Shaping a nanobody against the pilot lipoprotein GspS-beta

The target is GspS-beta, a type II secretion system pilot lipoprotein from Thaumasiovibrio, and the binder is a 125-residue nanobody. All structures and outcomes here are computed, not measured.

Target, possibly one domain of the protein: MMKKTLTAILGVALLAGCASTSESDANLLAADRAEQLSRLMPLDIDKYKFVRAQSRDAVVLIEVLYGGGSKLAPSQMLAQSVINFCKDPSLRDVMGKGVHYAVTIRDIRGRPIAEQLVNEQACQQVAL

Starting nanobody: QVQLQESGGGLVQAGGSLRLSCAASGRIFSYLAMGWFRKAPGKEREFVAAINRSGGITYYADSVKGRFAFSRDNAKNTVYLQMNSLKPEDTAVYYCVASPVFTKDQDDEDLYAYWGQGTQVTVSS

Structure prediction before any mutation:
């Protein structure tokens, strides 16, 4: 099915990606960020496998699989992820523009065993 | 930014039932874990129940397990605590709470970033 490319002739008032409402801007940033993260996946960090990134509205949904065996428990992994996301300039920059990251760690049966929302407020709570 | 507003508290006879509701503002509600804590006079604030973002996993304090049922409706930005077989010991101010984190240790009040104002539940004998 062919998609109509709104090639936004960006010299025109159709700067929808940049000049639209802040809500629309955050949604586009989340989609772009999810695509960027998806290209790095699957990605193994310790015993945690990052397998998918998608977007829904202004939220980047990140799926992580865990079969056990790490010294870093899921709650500790999520706490470290908040710190790492807040310290990474590119991940942090889009949070300042209204993007959220929703991380789900699942066991090998697909059950969620830990969840974390990371956003600008979370970064403020950990003092950067 | 999330604001939480409890309702449904009141006075009820022992053995009775109440349904607490908590309405949440904000577009991130469906990505937050939700919970209830309660504070009785002369006692420390204690965990009551927690529910993950989808509503598929719930945890209960042992003192309420089997009597209370926690649910959420993400389309309405609302959670519900059905409280049955109420006892005088359930008398407390009940706080709706929300957390960006859901784990197996969800009874830790330090996980909860957002707190409602509380609603009084009084169970008379």
């Amino acid at each position: 099915m062919m998609k109509k490319t709104l090639t936004a002739i960006l010299g025109v008032a159709l700067l929808a990606g940049c000049a639209s409402t802040s809500e629309s801007d955050a949604n586009l940033l989340a989609a772009d960020r999810a695509e960027q993260l998806s290209r790095l996946m699957p990605l193994d960090i310790d015993k945690y496998k990052f397998v998918r990134a998608q977007s829904r509205d202004a939220v980047v949904l990140i799926e992580v699989l865990y079969g056990g065996g790490s010294k870093l428990a899921p709650s500790q992994m999520l706490a470290q992820s908040v710190i790492n996301f807040c310290k990474d300039p590119s991940l942090r920059d889009v949070m300042g523009k209204g993007v959220h990251y929703a991380v789900t760690i699942r066991d090998i049966r697909g059950r969620p065993i830990a969840e974390q929302l990371v956003n600008e407020q979370a970064c403020q709570q950990v003092a950067l | 930014q999330v604001q939480l507003q409890e309702s449904g508290g009141g006075l009820v006879q022992a053995g009775g039932s109440l349904r607490l509701s908590c309405a949440a503002s904000g577009r991130i509600f469906s990505y937050l874990a939700m919970g209830w804590f309660r504070k009785a006079p002369g006692k420390e604030r204690e965990f009551v129940a927690a529910i993950n973002r989808s509503g598929g996993i719930t945890y209960y304090a042992d003192s309420v397990k089997g009597r209370f049922a926690f649910s959420r409706d993400n389309a309405k930005n609302t959670v519900y605590l059905q409280m049955n077989s109420l006892k005088p010991e359930d008398t407390a101010v009940y706080y709706c709470v929300a957390s960006p984190v859901f784990t197996k240790d969800q009874d830790d009040e330090d996980l909860y970033a957002y707190w409602g104002q509380g609603t009084q539940v009084t169970v008379s004998s």

The site includes a target strand running from I113 to L117, nearby strand residues V59, L61, A102 and T104, and a helix bearing Q121, A122 and Q125. Numbering is sequential along each chain, not an antibody scheme. Each candidate is built from and compared with the reference, the best design so far.

The L32Q+P100L+F102W variant looks like a better binder than the starting design in prediction, and becomes the reference. In CDR3, L100 keeps proline's backbone hydrogen bond to target L117 and also reaches Q121 and A122. W102 keeps the backbone bond to target E115 and adds contact with A114. CDR1 position 32 only grazes L117 either way. Broader packing plausibly helps, though no change is tested alone.

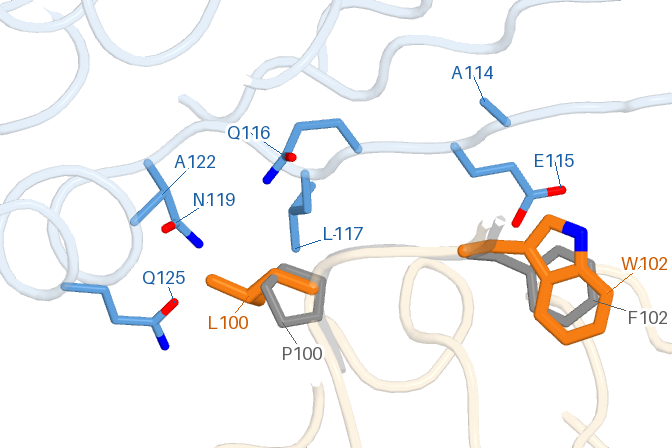
P100L and F102W near target A114, E115, L117 and A122, with old side chains gray, new ones orange and target residues blue. Here and below, any dashes link polar atoms that lie close in one sampled model; the text follows the consensus of the predictions, so the two can differ.

Once L100S+V101P+K104R is introduced, the nanobody is predicted to bind far more weakly. The small S100 still bonds to target L117 but loses Q121 and A122. P101 rests against target Q116, while R104 puts a positive charge near target R111. Lost packing and repulsion may both contribute.

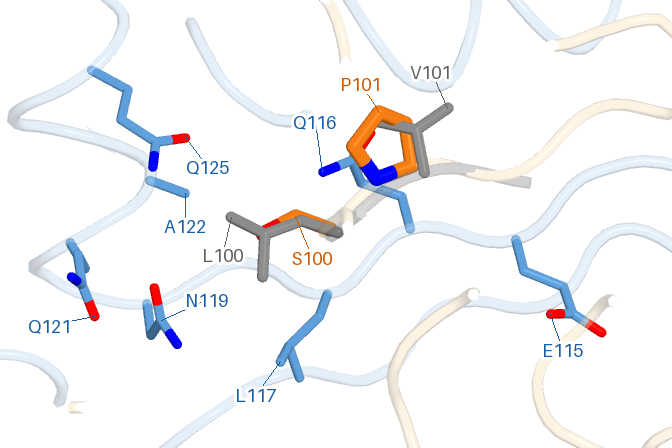
L100S and V101P beside target Q116, L117, Q121 and A122.

With L100V+Y114H, the nanobody likely ranks below the reference as a binder. Valine is hydrophobic but shorter than leucine, and it too loses target Q121 and A122. At the end of CDR3, H114 gives up tyrosine's hydrogen bond to Q121. Both changes loosen contact with the helix, which may explain the decline.

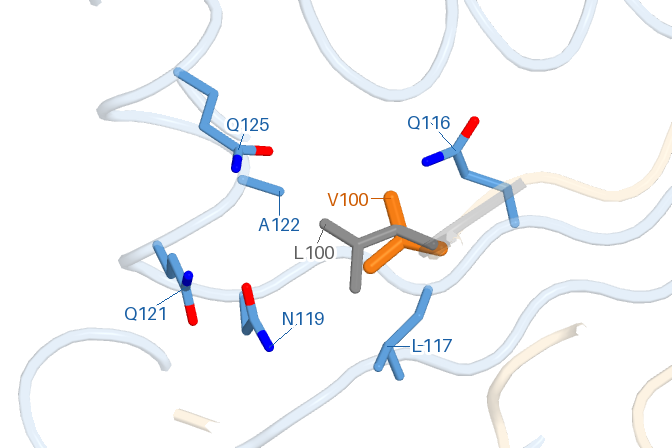
L100V near target L117, Q121 and A122.

Candidate Y31A+N52R+R53S shows a large predicted loss in affinity and has no reliable modelled placement. In the reference, Y31 of CDR1 covers the hydrophobic target residues V59, L61 and L117. In CDR2, N52 hydrogen-bonds to target E115, while R53 forms a salt bridge with it and bonds to T104 and Q116. Disturbing all three at once leaves the cause unresolved.

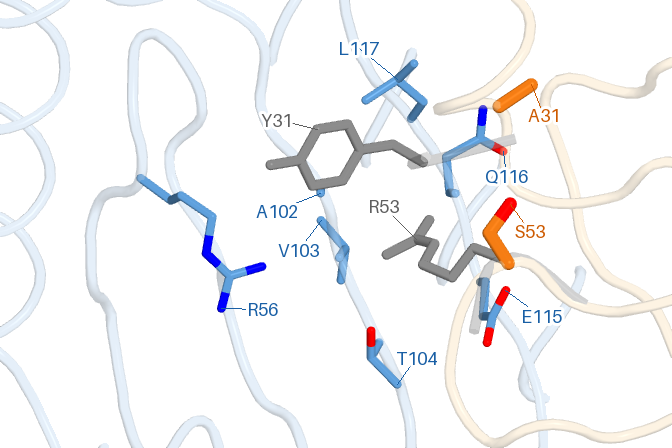
R53S and Y31A laid onto the reference pose, near target R56, T104, E115 and L117.

In the modelled complex, I28F+N52Y+V101Y strongly reduces affinity. F28 in CDR1 keeps target H100 but trades L117 for A58 and V59. Y52 still bonds to E115 and adds P112, and Y101 meets Q116. However, the nanobody's R53 loses its bond to target T104 and its backbone bond to E115, and lies near the like-charged R106. The three rings may push CDR2 out of position.

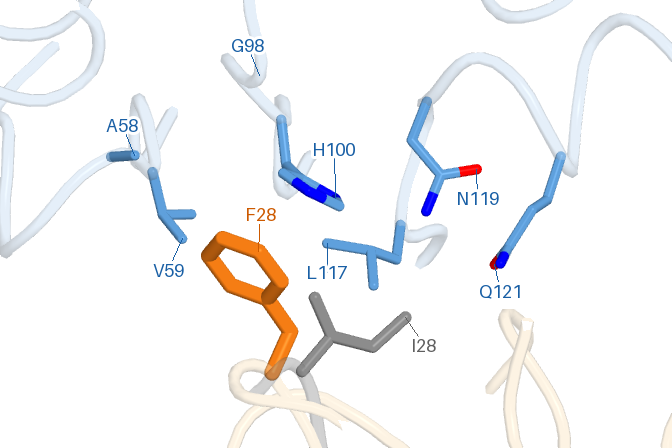
I28F beside target A58, V59, H100 and L117.

The R53E+L100F+A113L variant looks like a far worse binder in prediction, with no dependable pose. E53 puts a negative charge where arginine paired with target E115, so repulsion is plausible. The effects of F100, and of L113 where CDR3 brushed target Q125, cannot be separated from it.

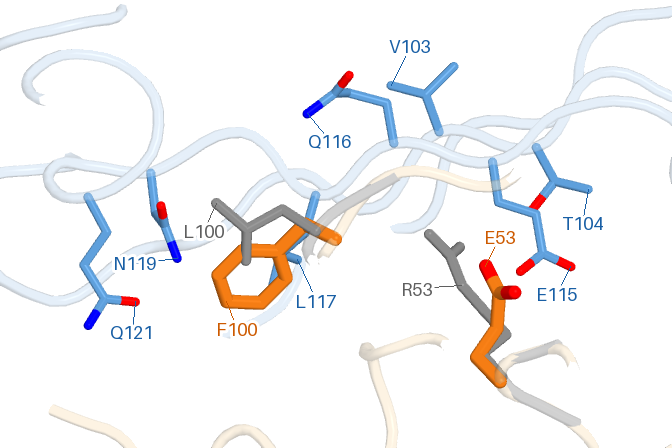
L100F and R53E laid onto the reference pose, near target E115, L117 and Q121.

Once N52K alone is introduced, predicted binding becomes far weaker and the placement uncertain. Lysine might seem a natural partner for target E115, but asparagine already lies against it and makes a hydrogen bond. Since arginine and tyrosine here also appear in poor candidates, a compact fit seems to matter more than opposite charge.

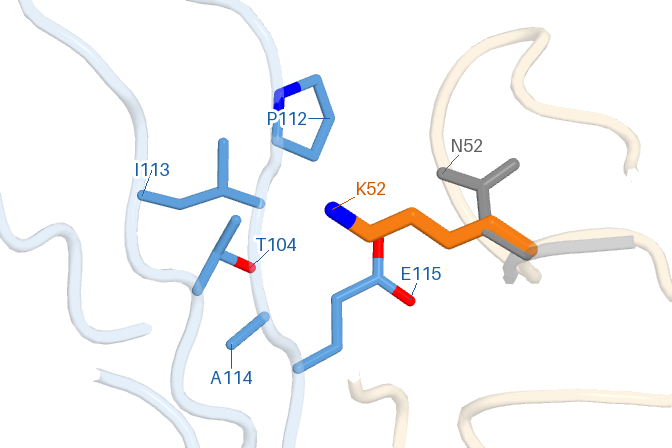
N52K laid onto the reference pose, near target P112, I113 and E115.

With L100Y+A113N, the nanobody likely ranks above the reference as a binder, and both changes carry forward. Y100 keeps leucine's contacts and extends to target N119. N113 settles against target Q125, which alanine only brushed. A ring and an amide plausibly suit this partly polar surface, and either or both may supply the gain.

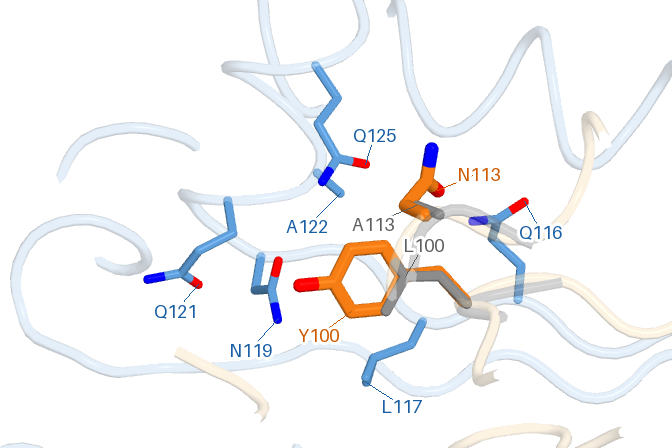
L100Y and A113N near target L117, N119, Q121, A122 and Q125.

Candidate R53E+Y100F+V101S shows a large predicted loss in affinity, and its position on the target is unclear. Glutamate again replaces the partner of target E115. F100 removes a hydroxyl, and S101 replaces a valine with little target contact. Repulsion is a reasonable suspect, but both R53E candidates also contain F100, so neither change is isolated.

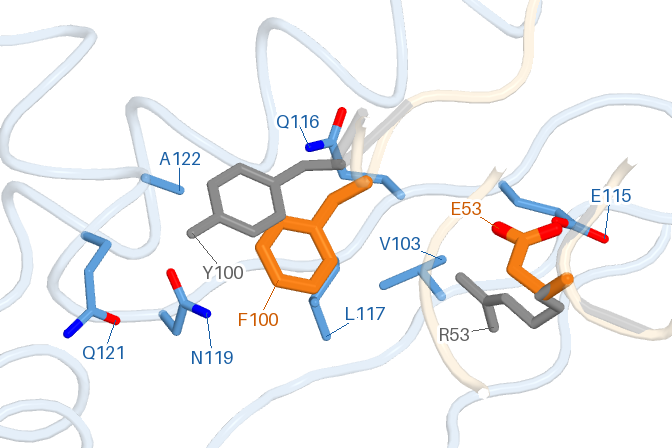
Y100F and R53E laid onto the reference pose, near target E115, L117, N119 and Q121.

In the modelled complex, R27A+R53S+Y114I is roughly neutral for affinity, so the reference stays. A27 in CDR1 loses a salt bridge to target E23, and I114 loses only slight contacts. S53 gives up the salt bridge to E115 but hydrogen-bonds to it through both backbone and side chain. Neither salt bridge seems essential, and R53S alone probably does not explain the earlier Y31A+N52R+R53S result.

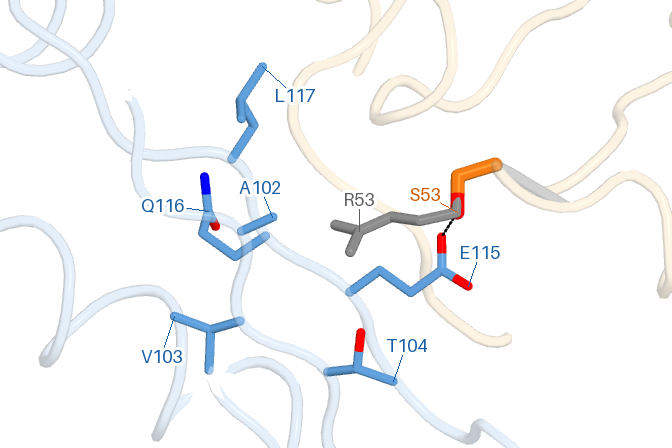
R53S beside target T104, E115 and Q116.

The Q32L variant looks like a better binder in prediction and becomes the reference, restoring the starting residue. Both side chains only skim target L117, so the contacts do not explain the gain. The result does suggest that L32Q was a cost hidden within the first candidate.

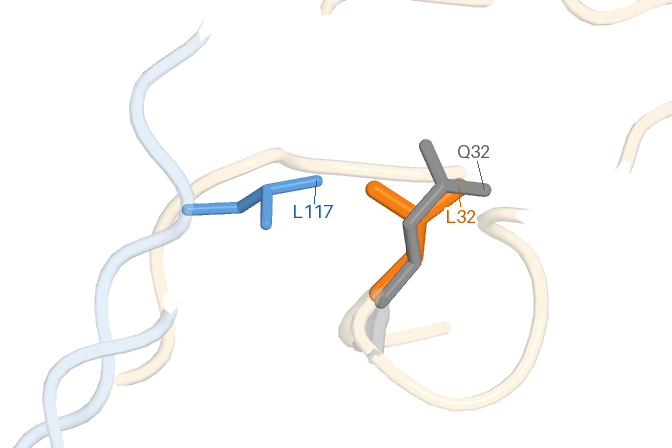
Q32L near target L117.

Once Y31Q+W102D is introduced, predicted binding becomes far weaker, without a trustworthy pose. One change removes the ring covering target V59, L61 and L117. The other replaces the ring lying along I113, A114 and E115 with a small acid, which may be repelled by E115.

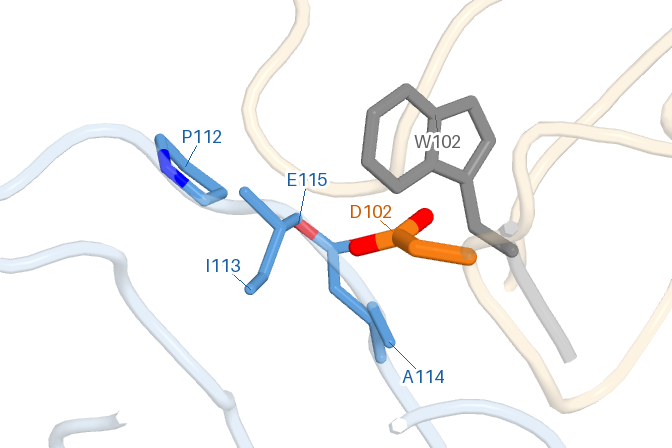
W102D laid onto the reference pose, near target I113, A114 and E115.

With Y31N+T103L+N113A, the nanobody likely ranks far below the reference as a binder. N31 no longer reaches target L61, A113 loses the hydrogen bond that N113 makes to Q125 in this reference, and the nanobody's R53 loses its salt bridge. In CDR3, L103 gains contact with target S75 and A114, apparently too little to compensate.

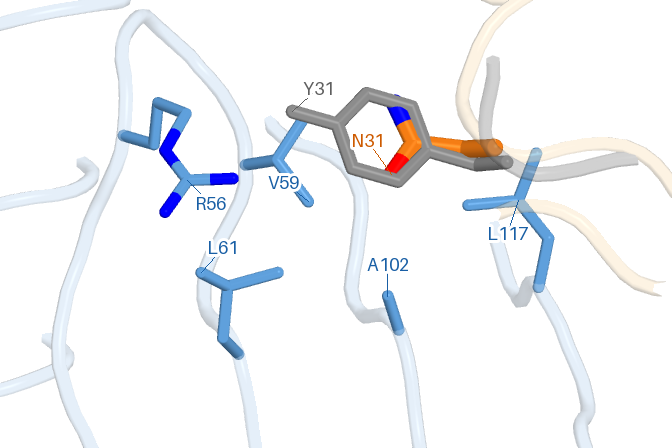
Y31N beside target V59, L61 and L117.

Candidate Y31L+R53A+N113S shows a large predicted loss in affinity. L31 gains target H100 but misses L61, hinting that hydrophobicity cannot replace tyrosine's reach. A53 retains only a faint contact with E115, lacking the hydrogen bonds that serine made. S113 still bonds to Q125 but packs less, and the nanobody's W102 loses target I113 and A114.

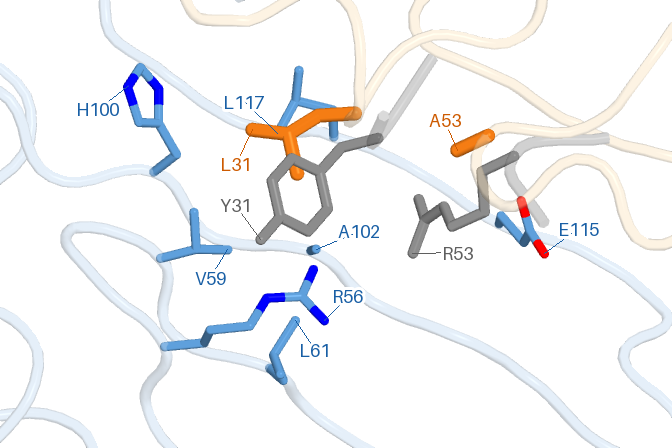
Y31L and R53A near target V59, L61, H100 and E115.

In the modelled complex, R53W+W102F+D105E enhances affinity, and all three changes are kept. W53 gives up the salt bridge but retains the backbone bond to target E115 and spreads across A102, E115 and Q116. F102 loses tryptophan's packing while keeping its backbone bond, and E105 in CDR3 only brushes target S75. The nanobody's Y100 and V101 also gain contacts with Q116. Better packing around this strand plausibly helps, though the credit cannot be divided.

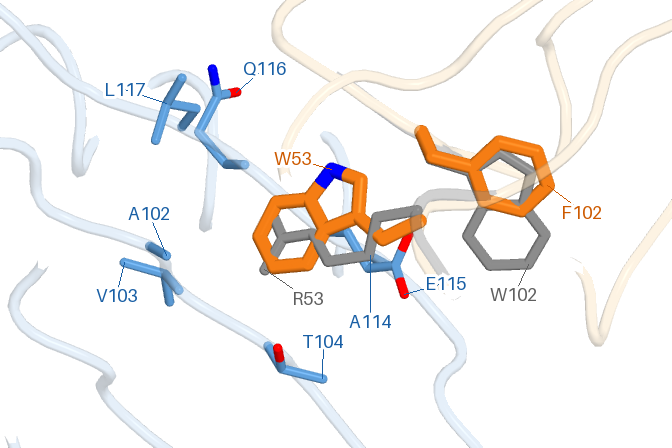
R53W and W102F near target A102, A114, E115 and Q116.

This candidate is the best overall, with a confidently modelled interface and far better predicted binding than the start. Its net changes are R53W+P100Y+D105E+A113N.

Final nanobody: QVQLQESGGGLVQAGGSLRLSCAASGRIFSYLAMGWFRKAPGKEREFVAAINWSGGITYYADSVKGRFAFSRDNAKNTVYLQMNSLKPEDTAVYYCVASYVFTKEQDDEDLYNYWGQGTQVTVSS

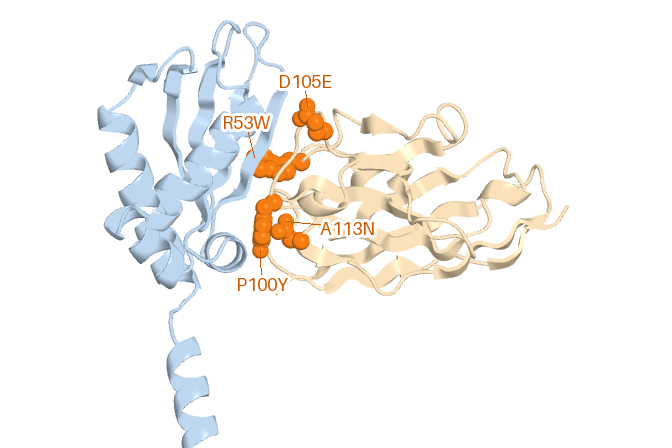
The final complex, with the target pale blue, the nanobody pale orange and side chains that differ from the start as orange spheres.

The predictions favor a nanobody whose positions 100 and 102 make backbone hydrogen bonds to target L117 and E115. Position 100 appears to need the reach of leucine or tyrosine to meet Q121 and A122, and 102 suits an aromatic ring. They also favor tyrosine at 31 over target V59, L61 and L117, leucine over glutamine at 32, and a compact asparagine at 52 beside E115. Position 53 accepts arginine, serine or tryptophan when its backbone bond to E115 survives, and asparagine at 113 suits target Q125.

The clearest change to avoid is lysine at 52. On evidence from combined changes, the predictions also disfavor other large residues there, smaller residues at 31, serine or valine at 100, acids at 53 or 102 near target E115, and arginine at 104 near target R111.